# Reshaping an antibody interface with Pcc1

The target was the transcription factor Pcc1 from Ascoidea rubescens DSM 1968, or possibly one domain of it: MSFTSSLTLNIPFQLQNQASIALKTLSVDPILRPDDAKVSYLISYISNCHYLHIDLYAISDRVLRVLANNIIASLKTIVECFDEF

We began with this antibody Fv: VH: DVQLQESGPSLVKPSQTLSLTCSVTGDSVEHGHWSWIRKFPGNRLEYMGYVNSNGGTLYNPSLKSRISITRDTSKNQYYLDLNSVTTEDTATYYCANFNLDYWGQGTLVTVSA VL: DIVLTQSPATLSVTPGNSVSLSCRASQSVDVLLHWYQQKSHESPRLLIKYADVRMSGIPSRFSGSGSGTDFTLSINSVETEDFGMYFCQQGSTRIFTFGGGTKLEIK

Predicted complex (target, then binder):
Amino acid sequence: MSFTSSLTLNIPFQLQNQASIALKTLSVDPILRPDDAKVSYLISYISNCHYLHIDLYAISDRVLRVLANNIIASLKTIVECFDEF
Amino acid sequence: DVQLQESGPSLVKPSQTLSLTCSVTGDSVEHGHWSWIRKFPGNRLEYMGYVNSNGGTLYNPSLKSRISITRDTSKNQYYLDLNSVTTEDTATYYCANFNLDYWGQGTLVTVSA
Amino acid sequence: DIVLTQSPATLSVTPGNSVSLSCRASQSVDVLLHWYQQKSHESPRLLIKYADVRMSGIPSRFSGSGSGTDFTLSINSVETEDFGMYFCQQGSTRIFTFGGGTKLEIK
Repeated sequence: MSFTSSLTLNIPFQLQNQASIALKTLSVDPILRPDDAKVSYLISYISNCHYLHIDLYAISDRVLRVLANNIIASLKTIVECFDEF
Repeated sequence: DVQLQESGPSLVKPSQTLSLTCSVTGDSVEHGHWSWIRKFPGNRLEYMGYVNSNGGTLYNPSLKSRISITRDTSKNQYYLDLNSVTTEDTATYYCANFNLDYWGQGTLVTVSA
Repeated sequence: DIVLTQSPATLSVTPGNSVSLSCRASQSVDVLLHWYQQKSHESPRLLIKYADVRMSGIPSRFSGSGSGTDFTLSINSVETEDFGMYFCQQGSTRIFTFGGGTKLEIK
């Protein structure tokens, strides 16, 4: 595999369970074409803030952009659920 | 399909450095995080640390400054160096990807005079 | 660090019966608790991720449950190939920790 495009997202959350649920929700969606892209997730606790770190790798900038947009859309939905309830 | 394989000596003397290689196929060590784990006699597992896509590392504090994890992207390999070993470092050593869904077969390293 | 306590240490079962394995965390790991099987002379095999998500290729007789500090791995109708060690692992801290394991053996 040769991935020439990459992006890192660092998403802050106030609560541990928010970061954990976001990670679980995103992780259960499989990569449609694993030869074209790879995603990895990591949680950290720094300065009283819970971060979800998302590393994205793709074979091209176009594939990377699609992947990032899908993840951001999913994050928006997850965050809206936290606020509503 | 991702495969990992450990290699290195099976016997190391106390005070020496334990050095292991993990060879990766089906994925690149340039992407994501790559782990070392060990299993002691008595079935206790210990996460030792990782090296990430930028060459950054995170080490278990229990290993203090004795541990070093590095990589060689041209060979698609990453390495474990554990300095100043004692008999308490006798264990089966595994390399694994960060999600821990792909593991090497493991290599037993015995530390003995 | 987060301590994971698995019980029982050894579980003897007749094939065909169902069992439950316990993992308890010293502090909340939310849903970031994973289960592994390790047979003699093999590397660990990931069974369940995020408390209840069964990995591809894992038989449906395996299931996981729990959140926070109390977690259970259930095996319905144990088969002879299921005997071995089972470990839980938490992923809520940057340095992962493992439980001490449960040995599943034939009665």

Antibody residues carry H: or L: for the heavy or light chain, target residues have no prefix, and numbering runs sequentially along each chain.

Picture the site in two halves. The light chain faced mainly a helical stretch from Gln16 to Val28. The heavy chain faced strands bearing Lys38, Leu42 and Tyr57, along with the N-terminal loop around Phe3. Bear in mind that every structure and binding effect here was computed, and none was measured.

## 1. H:H31Y

We started in CDR-H1, putting tyrosine in place of H:His31, which lay against Phe3, Lys38 and Tyr57 and hydrogen-bonded to the first two. The variant was expected to be a stronger binder and became the running best. Tyrosine kept the same partners, so perhaps its larger ring simply filled the space better.

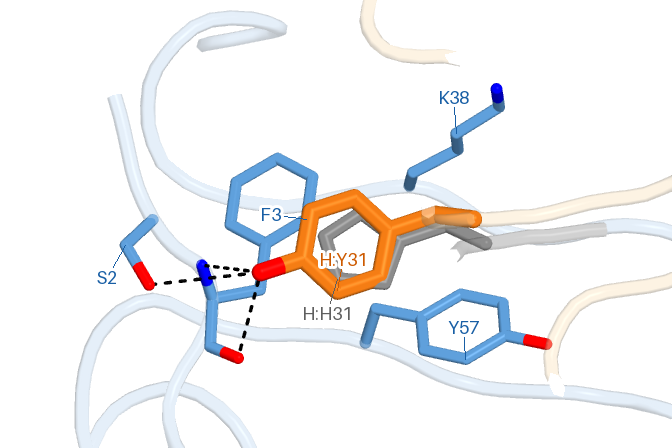
H:H31Y with Phe3, Lys38 and Tyr57, showing the old side chain in gray, the new one in orange and target residues in blue. Here and below, any dashes link polar atoms that lie close in one sampled model; the description keeps to bonds found in a majority of the models.

## 2. L:S28Y

Over in CDR-L1, tyrosine replaced L:Ser28, whose backbone hydrogen-bonded to Gln16. The prediction was a weaker binder, and serine stayed. Tyrosine preserved that bond and even reached Asn17, so the contacts did not explain the loss.

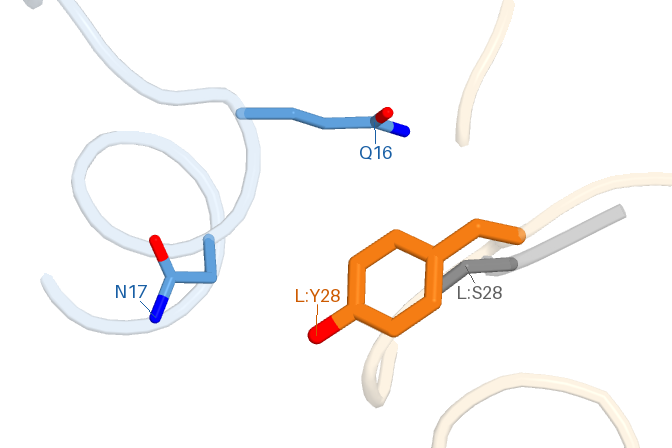
L:S28Y beside Gln16 and Asn17.

## 3. H:Y31L and H:Y50K

Here leucine replaced H:Tyr31 among Phe3, Lys38 and Tyr57, while lysine replaced H:Tyr50, which grazed Leu42 from CDR-H2. This pair was expected to bind far more weakly than the running best. No reliable complex emerged, and either the lost aromatic surface or the added charge could have been responsible.

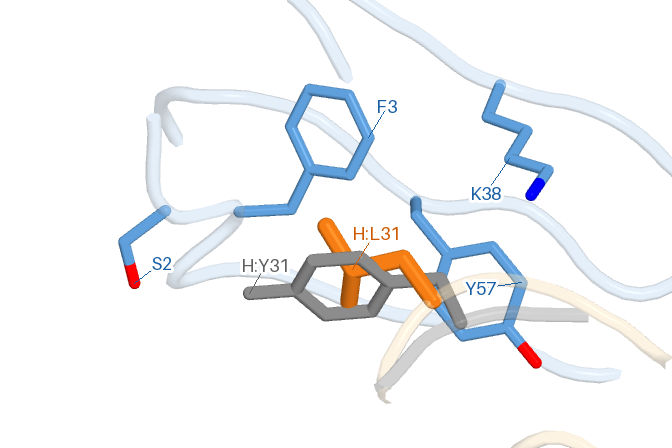
H:Y31L overlaid on the earlier pose, with Phe3, Lys38 and Tyr57.

## 4. H:Y50L and H:S53Y

Within CDR-H2, H:Tyr50 at the edge of Leu42 became leucine, and H:Ser53, which touched and hydrogen-bonded to Tyr57, became tyrosine. A much weaker binder was predicted, and its placement was uncertain. A ring at H:53 may have crowded Tyr57, though the two changes could not be separated.

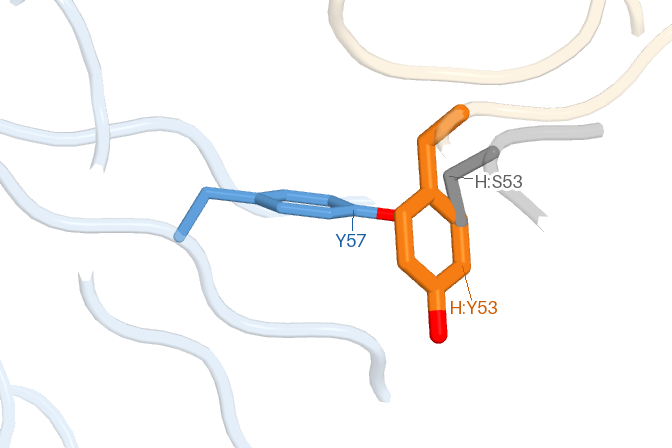
H:S53Y next to Tyr57.

## 5. L:S92Q

In CDR-L3, L:Ser92 only brushed Gln16 and Ile43. What would the longer glutamine do? Expected binding was about the same, so the running best stood. Glutamine leaned on Gln16 and hydrogen-bonded to Ser20, gains possibly offset by the cost of immobilizing a flexible polar side chain.

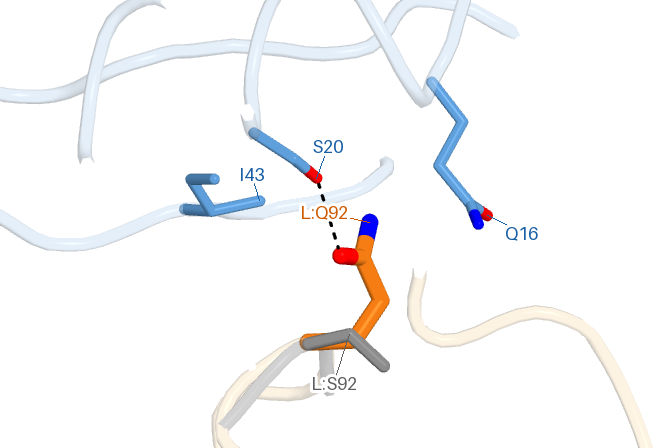
L:S92Q with Gln16, Ser20 and Ile43.

## 6. L:V29W and L:D30N

This step put tryptophan at L:Val29, which scarcely reached Gln16, and asparagine at L:Asp30, which rested on Asn17 and Ser20. Predicted binding fell sharply, leaving no dependable pose to inspect. The bulk may have distorted CDR-L1, or the lost charge may have mattered.

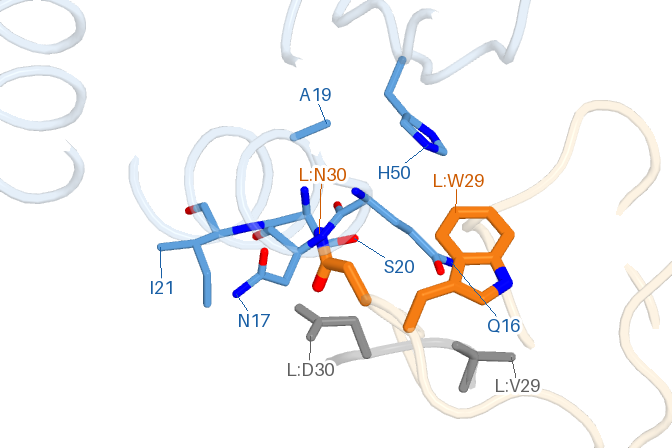
L:V29W and L:D30N overlaid on the earlier pose, near Gln16, Asn17 and Ser20.

## 7. H:S53G

Next, glycine removed the side chain of H:Ser53, the hydrogen-bond partner of Tyr57. The result was expected to be a comparable binder and was not kept. Glycine made no lasting target contact, suggesting that serine's bond had contributed little on balance.

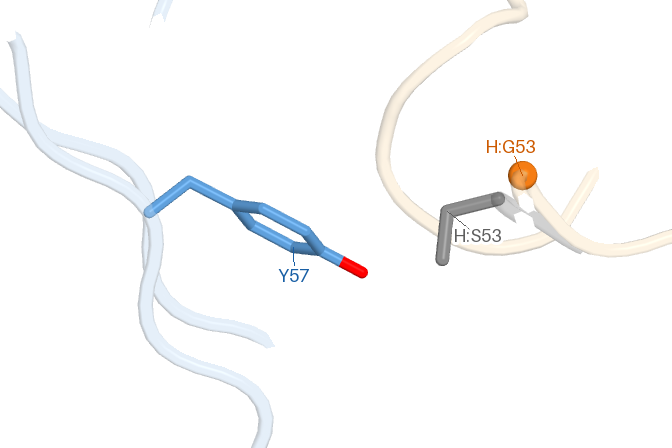
H:S53G beside Tyr57.

## 8. H:H33P, L:V31K and L:R94E

Proline replaced H:His33, which skimmed Ser40, Leu42 and Asp55. Lysine replaced L:Val31, seated against Ser20, Ile21 and Lys24, and glutamate replaced L:Arg94, against Ser44. Together they were expected to make a far weaker binder, and the complex could not be modelled with confidence. Proline might have bent CDR-H1, or the new lysine might have repelled Lys24.

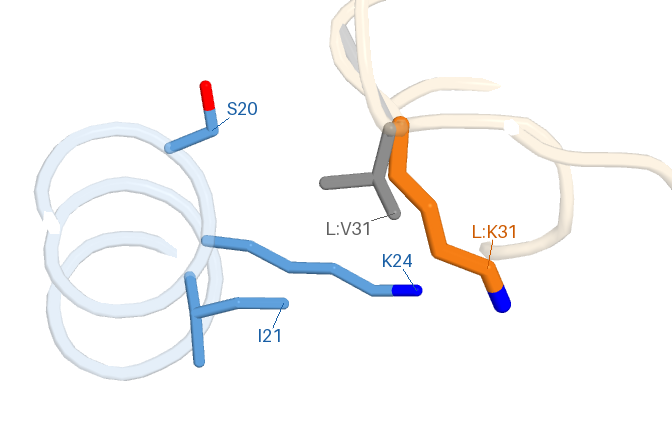
L:V31K overlaid on the earlier pose, with Ser20, Ile21 and Lys24.

## 9. H:H33R and L:R94E

Now H:His33, on the fringe of Ser40, Leu42 and Asp55, became arginine, while L:Arg94, touching Ser44 from CDR-L3, again became glutamate. This design was expected to be a far stronger binder, and both changes entered the running best.

Arginine formed a salt bridge with Asp55, hydrogen-bonded to Ser40 and lay along Leu42. Glutamate touched Leu42 and Ser44, and L:Ser28 gained another hydrogen bond to Gln16. A long, positive side chain reaching an acidic partner was an attractive explanation, but neither change was tested alone.

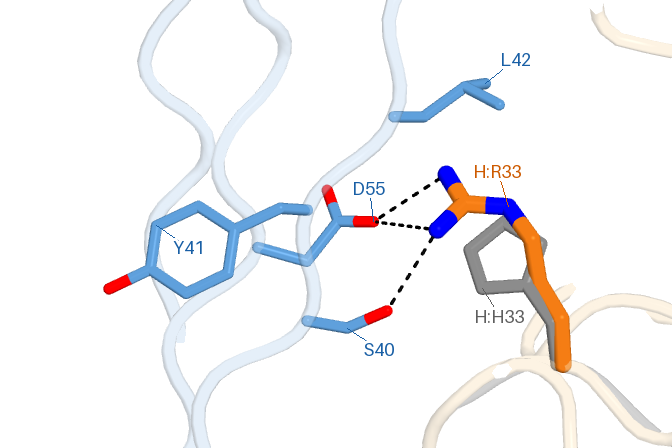
H:H33R with Ser40, Leu42 and Asp55.

## 10. L:S92I

We returned to L:Ser92, in glancing contact with Gln16 and Ile43, this time with isoleucine. Predicted binding hardly moved, and serine remained. Isoleucine settled against both residues and L:Asp30 gained hydrogen bonds, but L:Val31 lost contact with Ser20 and Ile21, and L:Ser28 lost its new bond. The gains and losses plausibly cancelled.

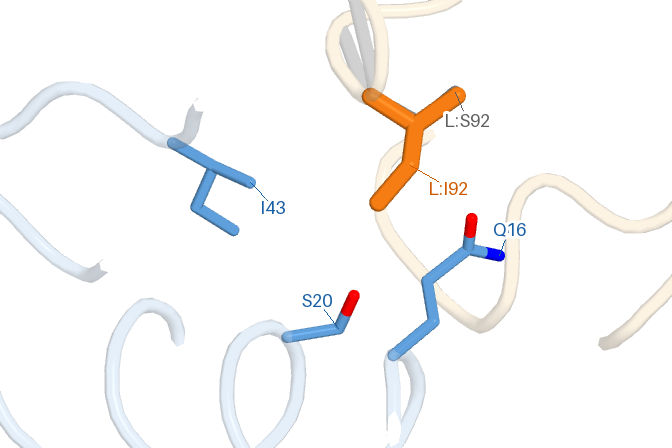
L:S92I with Gln16, Ser20 and Ile43.

## 11. L:L32F

L:Leu32 sat on the helix at Ser20 and Leu23, and phenylalanine took its place. That change alone was expected to give a much weaker binder, with no trustworthy pose. Both residues are hydrophobic, so the likely trouble was fitting a broad, rigid ring into leucine's space.

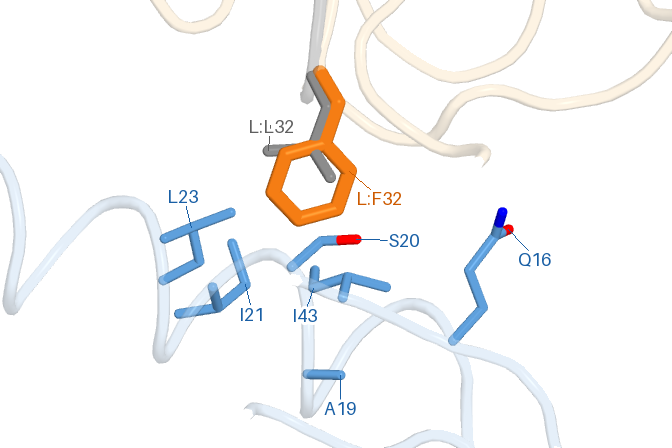
L:L32F overlaid on the earlier pose, near Ser20, Leu23 and Ile43.

## 12. H:G32S, L:L32W and L:V53W

Serine replaced H:Gly32, just within reach of Lys38, Ser40 and Tyr57. Tryptophans replaced L:Leu32, on Ser20 and Leu23, and L:Val53, on Val28. The expectation was a far weaker binder, and its contacts could not be assigned. Crowding at L:32 would fit the previous step, although the other changes may have contributed.

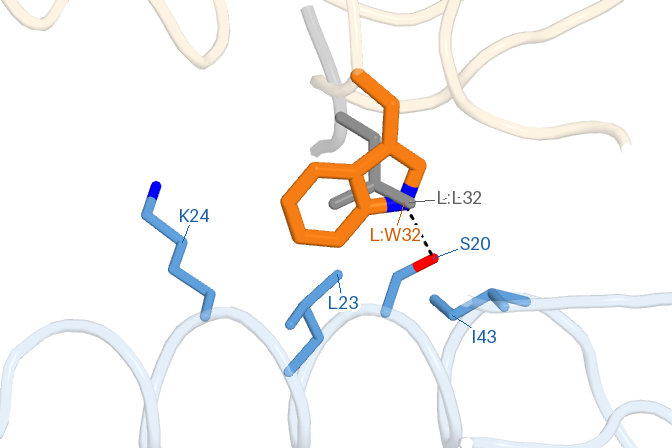
L:L32W with Ser20, Leu23, Lys24 and Ile43.

## 13. H:D27W and L:S92I

In CDR-H1, H:Asp27 formed a salt bridge with Lys38. It became tryptophan, while L:Ser92, bordering Gln16 and Ile43, became isoleucine. Compared with the running best, this was expected to be a much weaker binder.

Tryptophan lay against Phe3 and Lys38, and isoleucine against Gln16, but the salt bridge vanished, as did hydrogen bonds from H:Tyr31, H:Arg33 and L:Ser28. Since isoleucine alone had been neutral, suspicion fell on H:D27W.

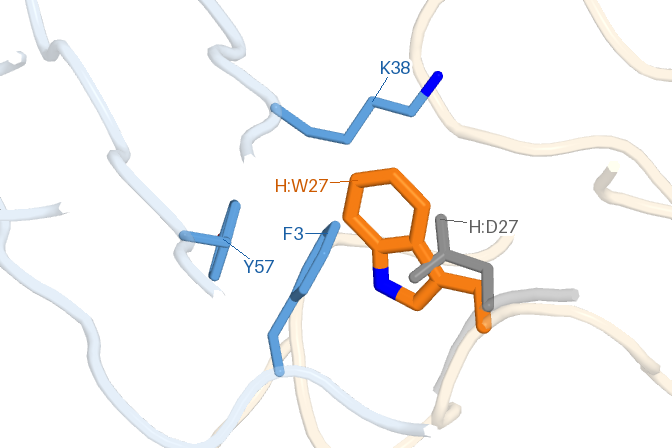
H:D27W with Phe3, Lys38 and Tyr57, the old binder overlaid on the new pose.

## 14. H:D27Y

This time the sole change was tyrosine for H:Asp27, the charged partner of Lys38. Modelled binding dropped steeply, and no convincing arrangement was found. With step 13, this suggested that a small acid suited Lys38 much better than an aromatic ring.

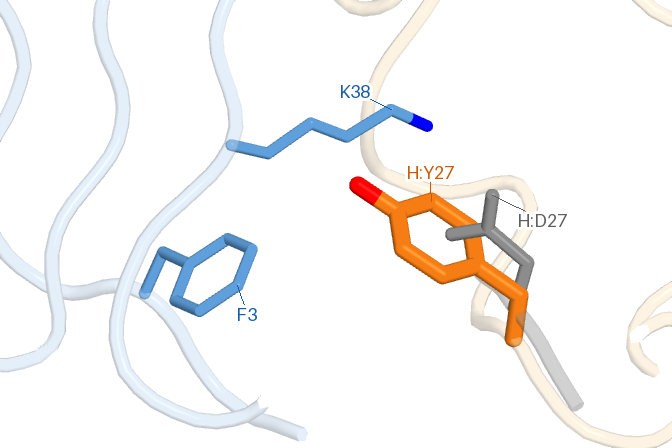
H:D27Y overlaid on the earlier pose, with Phe3 and Lys38.

## 15. H:S53W and L:Y50N

Tryptophan replaced H:Ser53 beside Tyr57, and asparagine replaced L:Tyr50 of CDR-L2, which touched and hydrogen-bonded to Lys24 and Ser27. A far weaker binder was expected, and its pose remained unsettled. Excess bulk by Tyr57, lost coverage of the helix, or both could have explained it.

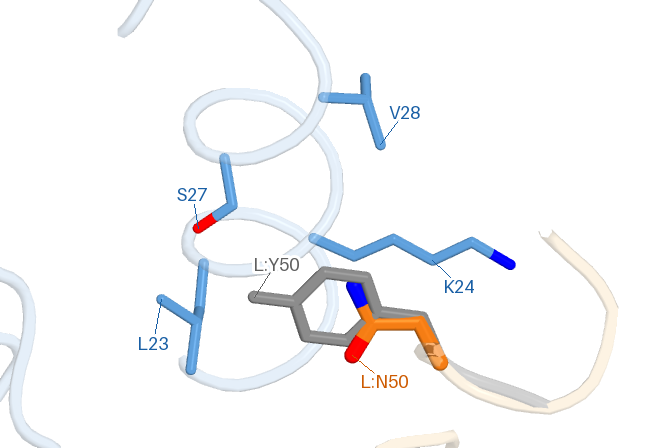
L:Y50N overlaid on the earlier pose, with Leu23, Lys24, Ser27 and Val28.

## 16. H:E30A, H:L58V and H:N99P

Each heavy-chain CDR received one change: H:Glu30 to alanine, H:Leu58 to valine and H:Asn99 to proline. None of the old residues consistently touched the target. The trio was expected to make a stronger binder and was carried forward.

The new residues made no lasting contact either, although H:Tyr31 gained packing against Lys38. The contacts explained little, and any benefit may have come indirectly, through loop shape or stiffness.

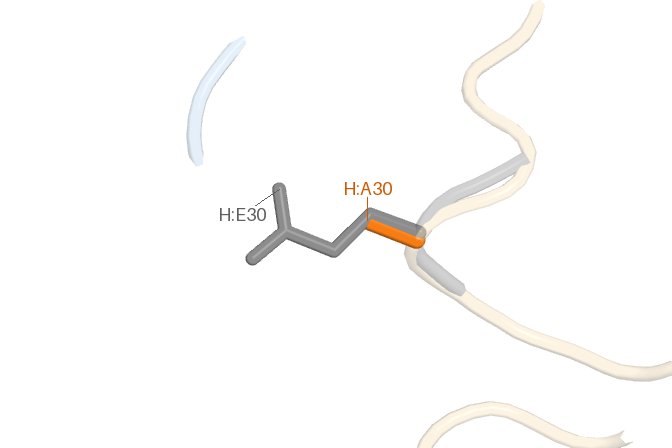
H:E30A, with no target residue near enough to draw.

## 17. H:Y31S

We came back to H:Tyr31, nestled among Phe3, Lys38 and Tyr57, and substituted serine. A weaker binder was predicted, so tyrosine stayed. Serine still touched Lys38 and Tyr57 and added a hydrogen bond to Lys38, but it no longer reached Phe3, which probably accounted for the cost.

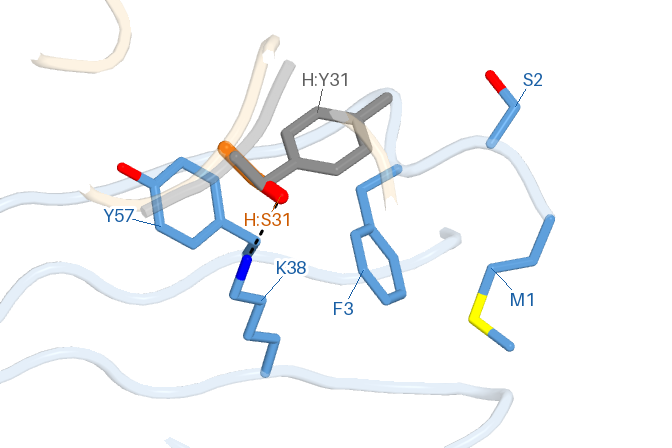
H:Y31S near Phe3, Lys38 and Tyr57.

## 18. H:Y31W and L:S28Y

Here H:Tyr31, with those same partners, became tryptophan, and L:Ser28, hydrogen-bonded to Gln16, became tyrosine. The combination was expected to be a far weaker binder.

Tryptophan spread across Met1, Ser2, Phe3 and Tyr57, but gave up the hydrogen bond to Phe3's backbone and the packing against Lys38. L:Tyr28 kept only its backbone bond to Gln16, and L:Asp30 lost a bond to Asn17. L:S28Y had already been unfavorable alone, so tryptophan's share remained unclear.

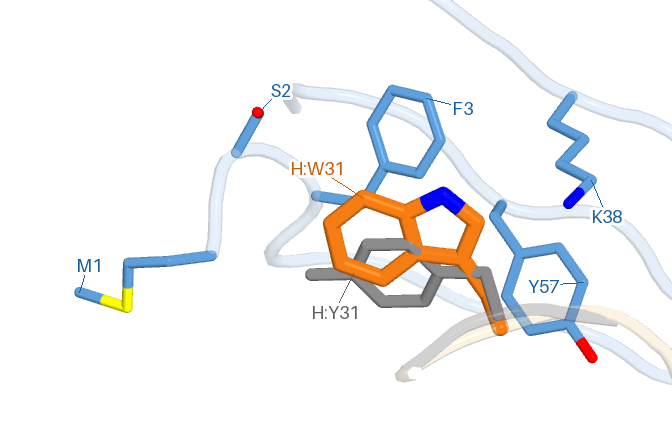
H:Y31W with Met1, Ser2, Phe3, Lys38 and Tyr57.

## What the predictions favored

The overall best came from step 16 and was expected to be a far stronger binder than the start. It carried H:E30A, H:H31Y, H:H33R, H:L58V, H:N99P and L:R94E, and its interface was modelled with confidence.

Its sequence was: VH: DVQLQESGPSLVKPSQTLSLTCSVTGDSVAYGRWSWIRKFPGNRLEYMGYVNSNGGTVYNPSLKSRISITRDTSKNQYYLDLNSVTTEDTATYYCANFPLDYWGQGTLVTVSA VL: DIVLTQSPATLSVTPGNSVSLSCRASQSVDVLLHWYQQKSHESPRLLIKYADVRMSGIPSRFSGSGSGTDFTLSINSVETEDFGMYFCQQGSTEIFTFGGGTKLEIK

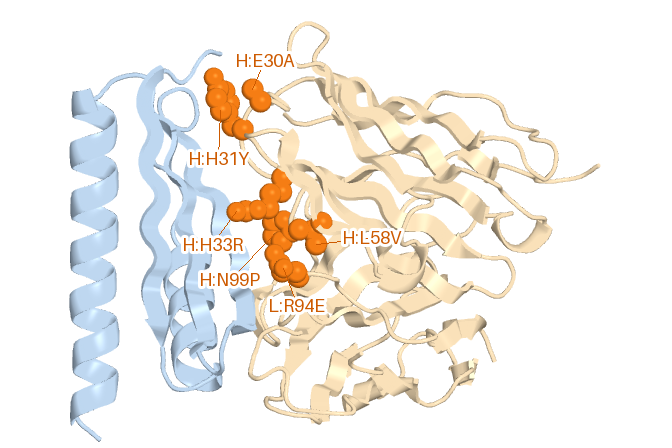
The final complex, with the target in pale blue, the binder in pale orange and side chains that differ from the start as orange spheres.

So what did this target want? Over the strands and N-terminal loop, the predictions favored an acid at H:27 for Lys38 and a tyrosine at H:31, whose ring and hydroxyl could both engage Phe3. They also favored arginine at H:33, reaching Asp55, in combination with glutamate at L:94.

Along the helix, the favored design retained compact hydrophobic residues at L:31, L:32 and L:53, small polar ones at L:28 and L:30, tyrosine at L:50, and aspartate at L:52 opposite Lys24. Of these, only L:28 and L:32 were probed individually.

The clearest things to avoid were aromatic replacements at H:27, L:28 and L:32, and more tentatively at H:53. Extra contacts at L:92 brought no predicted gain. On this surface, matching charge and size appeared to matter more than simply touching more of the target.